Researcher: Which surface of the target does this nanobody cover?

Modeller: A patch of strands and adjoining loops, rich in aromatic side chains, on a cyclophilin-like domain-containing protein from Pseudomonadota. All the structures and binding outcomes here are predictions from modelled interfaces, not measurements.

Researcher: The target sequence is: MKINVIANGKTLSATISNGTSAQDFYKMLPLELELSDYAGEEKISYLPRKLDVSQEPSGVSASIGDINYYAPWGNLAIFYKPHEKSRGLVHLGKFDGDFSAILSGEKIKVRLEKAE

The starting nanobody, numbered sequentially rather than by an antibody scheme, is: QVQLVESGGGLVQAGGSLRLSCAASGRTISDYIMGWFRQAPGKEREFVAAINPIGSSTYYADSVKGRFTISRDNAKNTVYLQMNSLKPEDTAVYYCAAVLGAPYRYDPLTGFDYWGQGTQVTVSS

This is the structural model for those sequences.
């Protein structure tokens, strides 16, 4: 399933994975979020409710362009650098291509919506 | 630069309730994970509860689940801890704490940057 991420007038495409947490995230759309930089590795924003992570592995590693969820604090985590496996990190999807528009500045407002 | 001041502590009989408040100043707490910790005499400080910046997710130590509720009012720059069904083992100094961002790679007990002075809660039998 595809979603659009709209930032600064640009529409970016991402693909949501088939896992139960990714499907739960998809059901929340549309969302308007403010992404903030964390650790020089990722952009984060808190979701309006917890995702169901009961069927997920205990953690995953992150690749550039991953759209992940950190279960302990309930935040979306979009990685622009790779990161080793982290307990509590859950994969939701990945950008289909260039996503540099969301990397502008310390904070950026985005809209996430279903593409279909 | 965030200053935290707890209030609402006191003496209460077992089975009773108290509501703690943590007033923040210096900066708004709307971007902060907020938490409550406690320290009994001669013991290490322990995690009690935490709440994410928008209040959509809360976390509790097993010893307080079902009895304590953390909440926040970002418009008032304040965090609360509602403590019900209090037990003598809840007796401690309670501290409000804050951390900016989502330090998901840190132990909650060691990841908080800002701390209040604490408020005493004493639960008598």
């Amino acid at each position: 399933m595809k979603i659009n991420v709209i930032a600064n007038g640009k529409t970016l495409s991402a693909t949501i994975s088939n896992g139960t947490s990714a499907q739960d995230f998809y059901k929340m759309l549309p969302l308007e979020l403010e992404l903030s930089d964390y650790a020089g590795e990722e952009k984060i924003s808190y979701l309006p409710r917890k995702l169901d992570v009961s069927q997920e592995p205990s953690g995953v590693s992150a690749s550039i362009g991953d759209i992940n969820y950190y279960a302990p604090w309930g935040n979306l985590a979009i990685f622009y650098k790779p990161h080793e496996k982290s307990r509590g990190l859950v994969h939701l999807g990945k950008f289909d291509g260039d996503f540099s528009a969301i990397l502008s500045g310390e904070k950026i407002k985005v809209r996430l919506e279903k593409a279909e | 630069q965030v200053q935290l001041v707890e209030s609402g502590g006191g003496l209460v009989q077992a089975g009773g309730s108290l509501r703690l408040s943590c007033a923040a100043s210096g900066r708004t707490i709307s971007d902060y994970i907020m938490g409550w910790f406690r320290q009994a005499p001669g013991k290490e400080r322990e995690f009690v509860a935490a709440i994410n910046p928008i209040g959509s997710s809360t976390y509790y130590a097993d010893s307080v689940k079902g009895r304590f509720t953390i909440s926040r009012d970002n418009a008032k720059n304040t965090v609360y801890l509602q403590m019900n069904s209090l037990k003598p083992e809840d007796t401690a100094v309670y501290y409000c704490a804050a951390v900016l961002g989502a330090p998901y790679r840190y132990d909650p007990l060691t990841g908080f940057d800002y701390w209040g002075q604490g408020t005493q809660v004493t639960v008598s039998s």

How do they meet?

Modeller: In the binder's CDR1, D31 forms a salt bridge with target K107, and I33 rests on target W73. CDR2 spreads over target Y46, P48, K50, P72 and W73. In CDR3, Y104 lies among target Y38, Y70 and F79 and hydrogen-bonds to target E42.

Researcher: Taking the best design so far as the parent each time, which way does S56T+A102P move binding?

Modeller: Upward, in the prediction, so this becomes the parent. In CDR3, A102 only grazed the target, whereas P102 nestles against target Y38, I44 and W73 and makes a backbone hydrogen bond to Y38. In CDR2, T56 gives up serine's hold on target L47 and P48, and backbone bonds to target K50 and Y46 also go. Proline's rigid ring plausibly suits the aromatic surface, but the mutations share the credit.

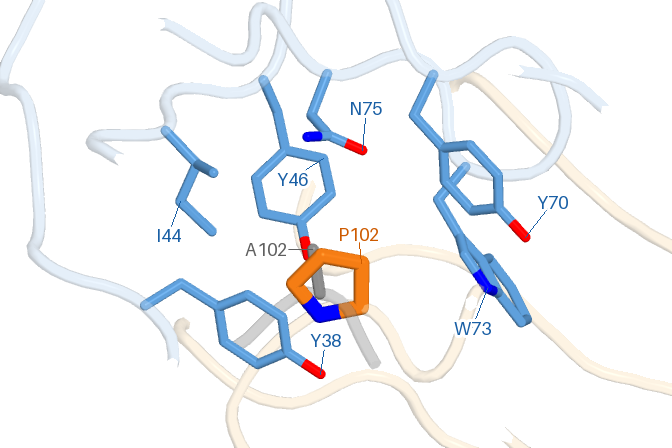
Binder A102P beside target Y38, I44 and W73, with the old side chain gray, the new one orange and target residues blue. In every panel, a dashed line is a polar contact in that particular model; some don't hold up in repeat predictions, and the text doesn't count them.

Researcher: Does L100F improve affinity?

Modeller: Yes, predicted affinity improves, and F100 is kept. This CDR3 leucine hardly reached target Y38, while phenylalanine sits against it. The added aromatic contact seems to outweigh binder D31 coming close to the like-charged target E34.

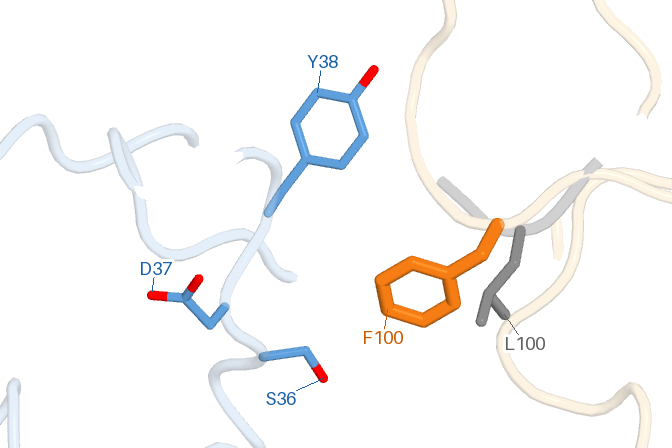
Binder L100F with target S36, D37 and Y38.

Researcher: Is the effect of Y104W positive, negative or null?

Modeller: About null in the model, so the parent stays. Binder Y104 hydrogen-bonds to target E42 and presses against E42 and Y70, whereas tryptophan only brushes Y70. The contacts don't explain why that costs so little, though the hydrogen bond appears dispensable.

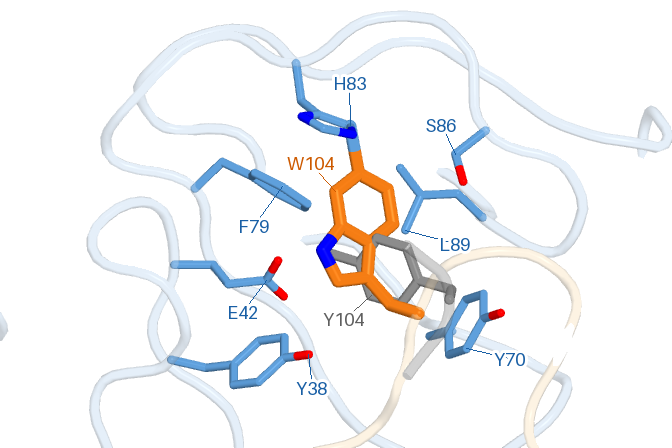
Binder Y104W with target Y38, E42, Y70 and F79.

Researcher: Explain what I33M does to binding.

Modeller: It is predicted to impair binding severely, and is dropped. Binder I33 rests on target W73, but with methionine the model cannot place the nanobody reliably. Both are hydrophobic, so shape may matter: a long, flexible chain could fit the indole ring less well than compact, branched isoleucine.

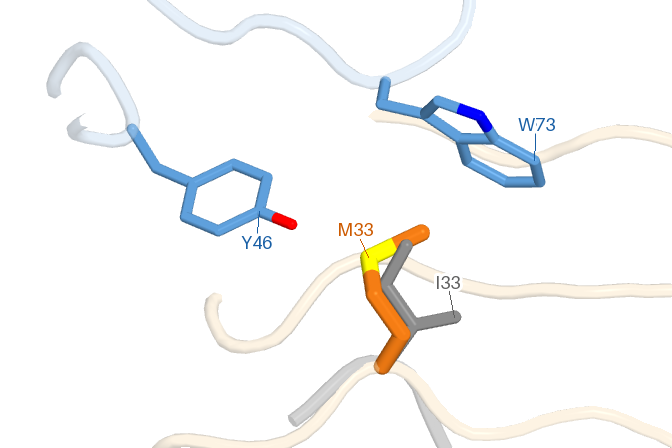
Binder I33M with target Y46 and W73.

Researcher: Characterise the effect of P53I+Y59A.

Modeller: Very unfavourable in the prediction, so neither is kept. In the parent's CDR2, P53 lies against target Y46, while Y59 covers target P72 and W73 and hydrogen-bonds to the P72 backbone. The variant has no dependable pose. Losing proline's constraint on the loop, tyrosine's ring and hydroxyl, or both could be responsible.

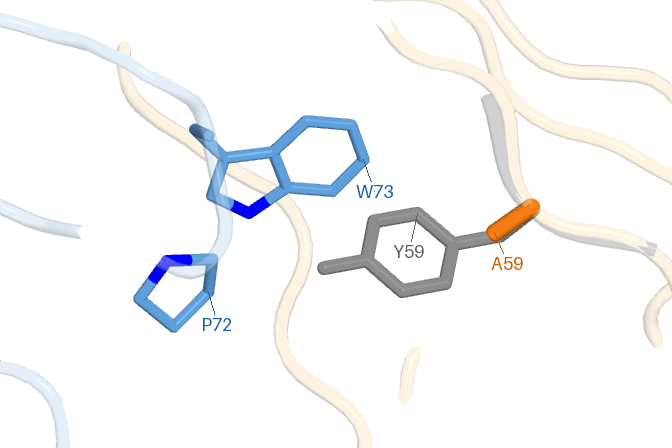
Binder Y59A, overlaid on the parent's pose, with target P72 and W73.

Researcher: In what direction, if any, does I54V move binding?

Modeller: Predicted binding goes up, giving a new parent. This CDR2 isoleucine touched target Y46 and P48, and valine retains only Y46. Losing a contact doesn't explain a gain, though the shorter side chain may settle more easily against the tyrosine.

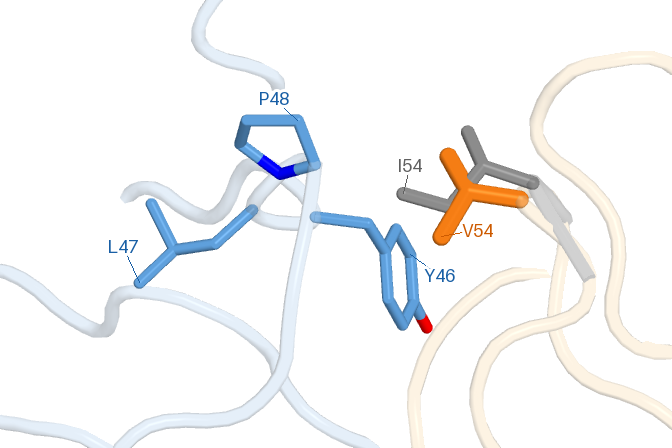
Binder I54V with target Y46, L47 and P48.

Researcher: Does affinity improve with Y104S?

Modeller: No, computed affinity drops, and tyrosine stays. Serine loses the contacts with target E42 and scarcely reaches target Y70. Tryptophan lost the same hydrogen bond at little cost, so the missing bulk of a large ring is the likelier cause.

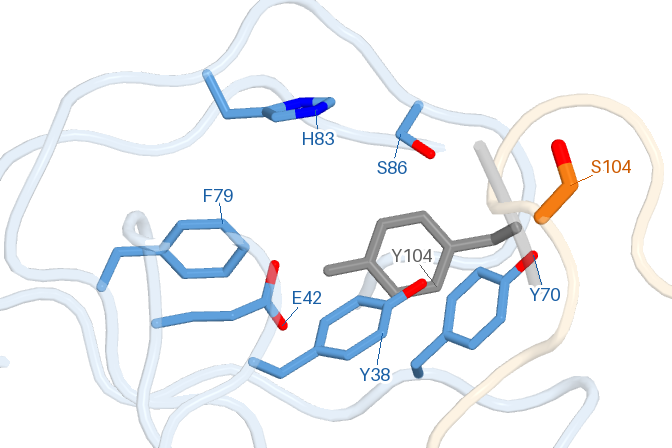
Binder Y104S with target E42, Y70 and F79.

Researcher: Is F100Y+Y104F positive, negative or null for affinity?

Modeller: Negative, as modelled, so the parent stands. Binder F100 leans on target S36 in this parent, and Y100 adds a hydrogen bond to it. Binder F104, however, leaves target E42 and Y70 and merely skims W73. Either mutation could be at fault, but neither the new bond nor keeping a ring at 104 ensures a gain.

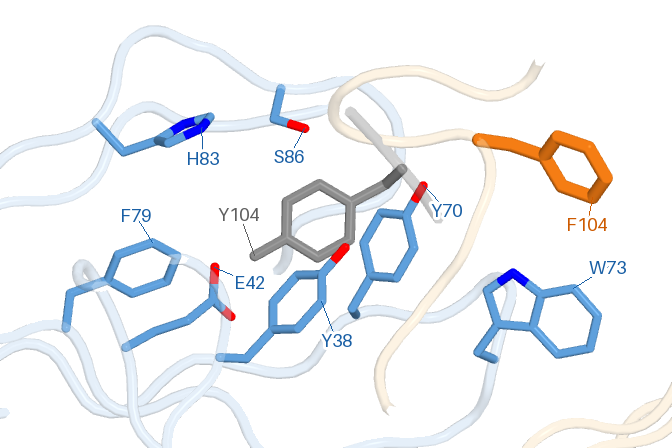
Binder Y104F with target E42, Y70 and W73.

Researcher: What does I33S+Y104D do to binding?

Modeller: It sharply impairs predicted binding and is discarded. No trustworthy pose emerges. Serine takes away the hydrophobic side chain that met target W73, while aspartate replaces the ring that met target Y70 and could put a negative charge near target E42. Both are plausible harms, and this design cannot separate them.

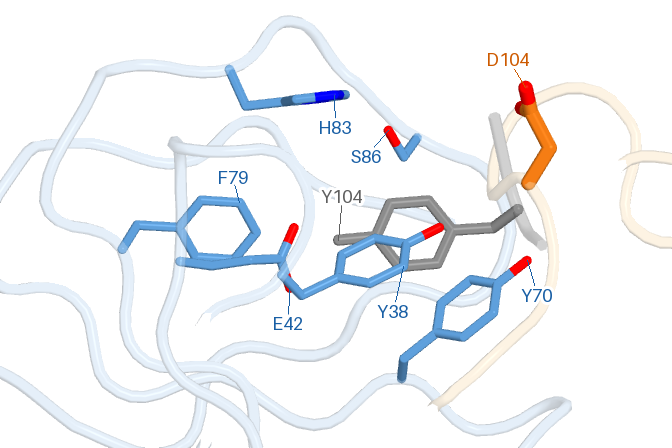
Binder Y104D with target Y38, E42 and Y70.

Researcher: How would you characterise P103I+R105D+G111D?

Modeller: Favourable: modelled binding improves, and all three CDR3 mutations carry forward. Binder P103 lay against target W73, whereas I103 makes a backbone hydrogen bond to target Y70. Unlike proline, isoleucine has a backbone NH to donate, which may help. Binder position 105 trades a faint touch on target Y38 for one on Y70, and 111 has no lasting contact either way. The binder also becomes more negative, and no single change can be credited.

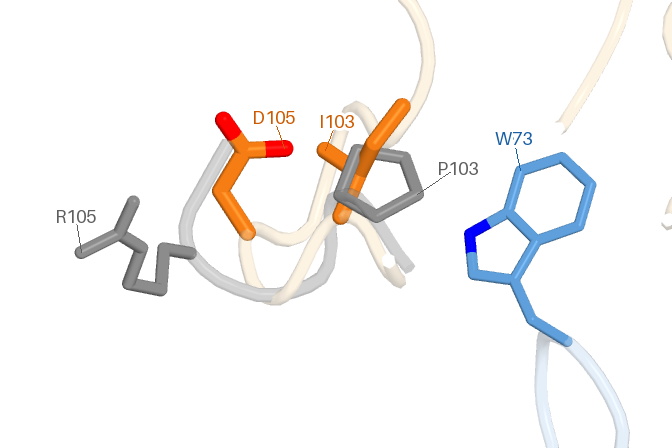
Binder P103I and R105D near target W73, with the old binder overlaid on the new pose.

Researcher: Which way does P108S+F112Y move binding?

Modeller: Upward in the model, and both are kept. Neither CDR3 position holds steady contact with the target, before or after. Elsewhere, binder I103 switches its backbone hydrogen bond from target Y70 to W73, P102 loses its bond to target Y38, and A50 eases off W73. An indirect effect on loop shape is possible, but the contacts don't account for the gain.

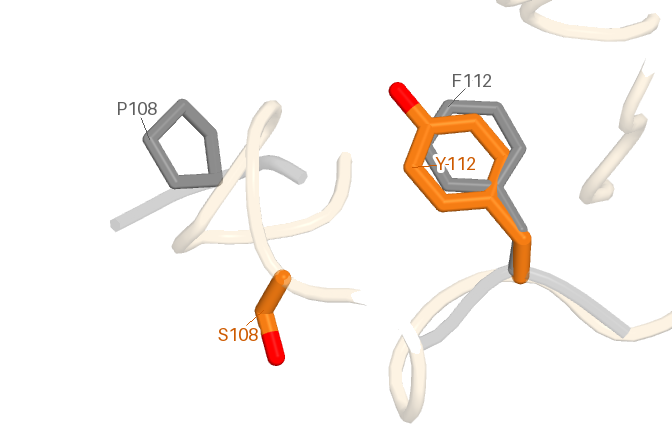
Binder P108S and F112Y, with the old binder overlaid on the new pose and no target residue close enough to draw.

Researcher: Does P102V improve affinity?

Modeller: No, predicted affinity falls steeply, so proline stays. Binder P102 fits against target Y38, Y70, W73 and N75. Valine keeps Y38 and W73 and reaches I44, and backbone hydrogen bonds form to target Y38 and Y46. But Y70 and N75 are lost, binder F100 comes away from target Y38 and I44, and binder D31 nears target E34. Proline probably both fills its site and holds the loop so that its neighbour fits.

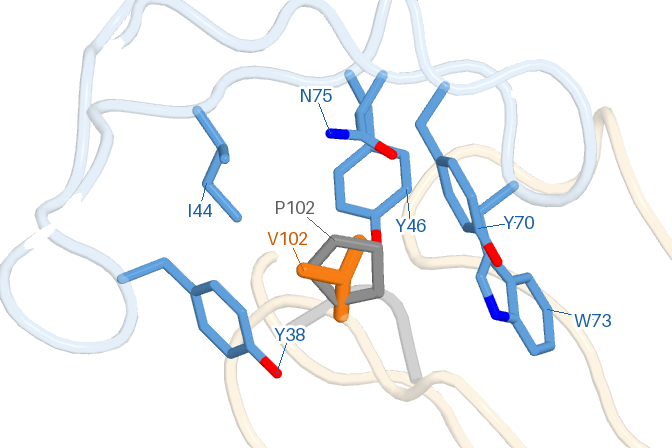
Binder P102V with target Y38, I44, Y70, W73 and N75.

Researcher: Is the effect of I103E positive, negative or null?

Modeller: Strongly negative in the prediction, and it is not kept. Binder I103 rests against target W73 and hydrogen-bonds to it through the backbone. Glutamate loses both interactions and lies on target Y38 instead. A charged side chain probably suits this aromatic patch poorly, where nonpolar proline and isoleucine are both accommodated.

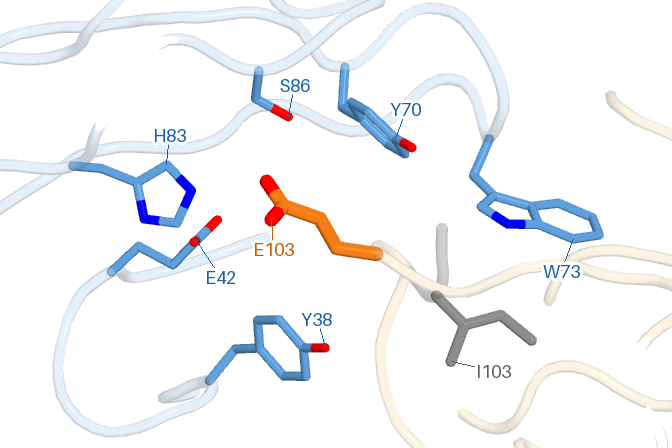
Binder I103E with target Y38, E42, Y70 and W73.

Researcher: Explain what A50V+N52K+G101W does.

Modeller: It badly impairs computed binding, so the parent is unchanged. Binder N52 sits against target Y46 and W73 and hydrogen-bonds to the W73 backbone. Binder A50 lightly touches W73, and G101 skims target Y38, I44 and Y46. The variant cannot be positioned with confidence. Every replacement is larger, so crowding is plausible, as is loss of the asparagine's bond.

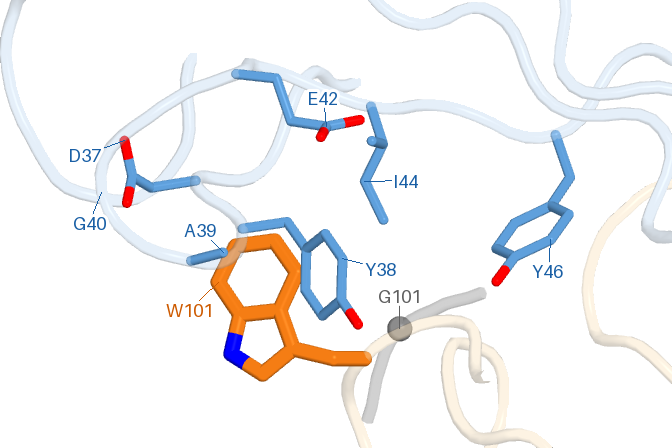
Binder G101W, overlaid on the parent's pose, with target Y38, I44 and Y46.

Researcher: Characterise the effect of I33V+S57N+G101Y.

Modeller: Highly unfavourable, as predicted, and again without a reliable pose, so it is dropped. Binder I33 and S57 both contact target W73, with S57 hydrogen-bonding to its backbone. Valine and asparagine may disturb that fit, while tyrosine may need room that binder G101 doesn't. Both designs with a ring at 101 fare badly, though neither isolates it.

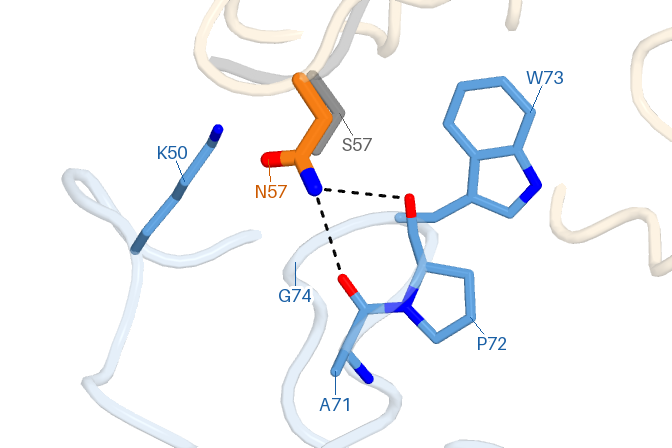
Binder S57N with target P72, W73 and G74.

Researcher: Which design is best overall?

Modeller: The one carrying I54V+S56T+L100F+A102P+P103I+R105D+P108S+G111D+F112Y. It has a confidently modelled interface and is predicted to bind far better than the start.

Its sequence is: QVQLVESGGGLVQAGGSLRLSCAASGRTISDYIMGWFRQAPGKEREFVAAINPVGTSTYYADSVKGRFTISRDNAKNTVYLQMNSLKPEDTAVYYCAAVFGPIYDYDSLTDYDYWGQGTQVTVSS

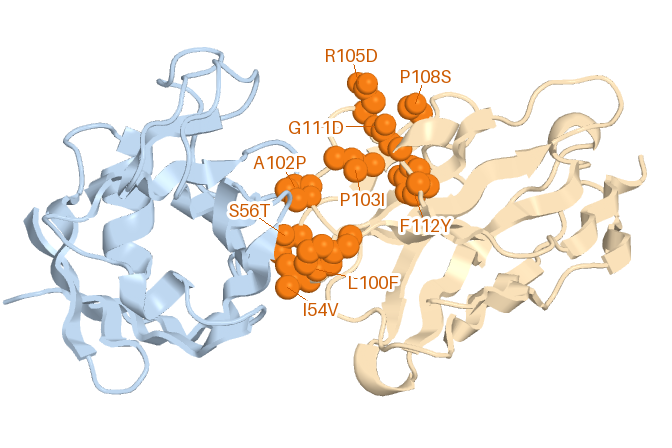
The whole final complex, with the target pale blue, the binder pale orange and side chains that differ from the start as orange spheres.

Researcher: So what does this target want from a binder?

Modeller: The predictions favour a close, largely nonpolar fit around its exposed aromatic rings. Target W73 is central, surrounded by binder I33, N52, S57, Y59, P102, I103 and Y106. That means branched hydrophobic side chains at 33 and 103, with small polar ones at 52 and 57 bonding to the target backbone. Target Y46 takes binder N52, P53 and a compact valine at 54. Target Y38 is best met by phenylalanine at 100 and proline at 102, and target Y70 by that proline and tyrosine at 104, where tryptophan does about as well. In the best design, binder Y104 hydrogen-bonds to target S86, and D31 keeps its salt bridge with target K107.

The predictions argue against methionine at 33, valine at 102, glutamate at 103 and a small residue at 104. Less certainly, since these come in combinations, they discourage bulk at 50, 52 and 101 and replacing P53 or Y59. An extra hydrogen bond is not expected to make up for a poorer fit against the rings.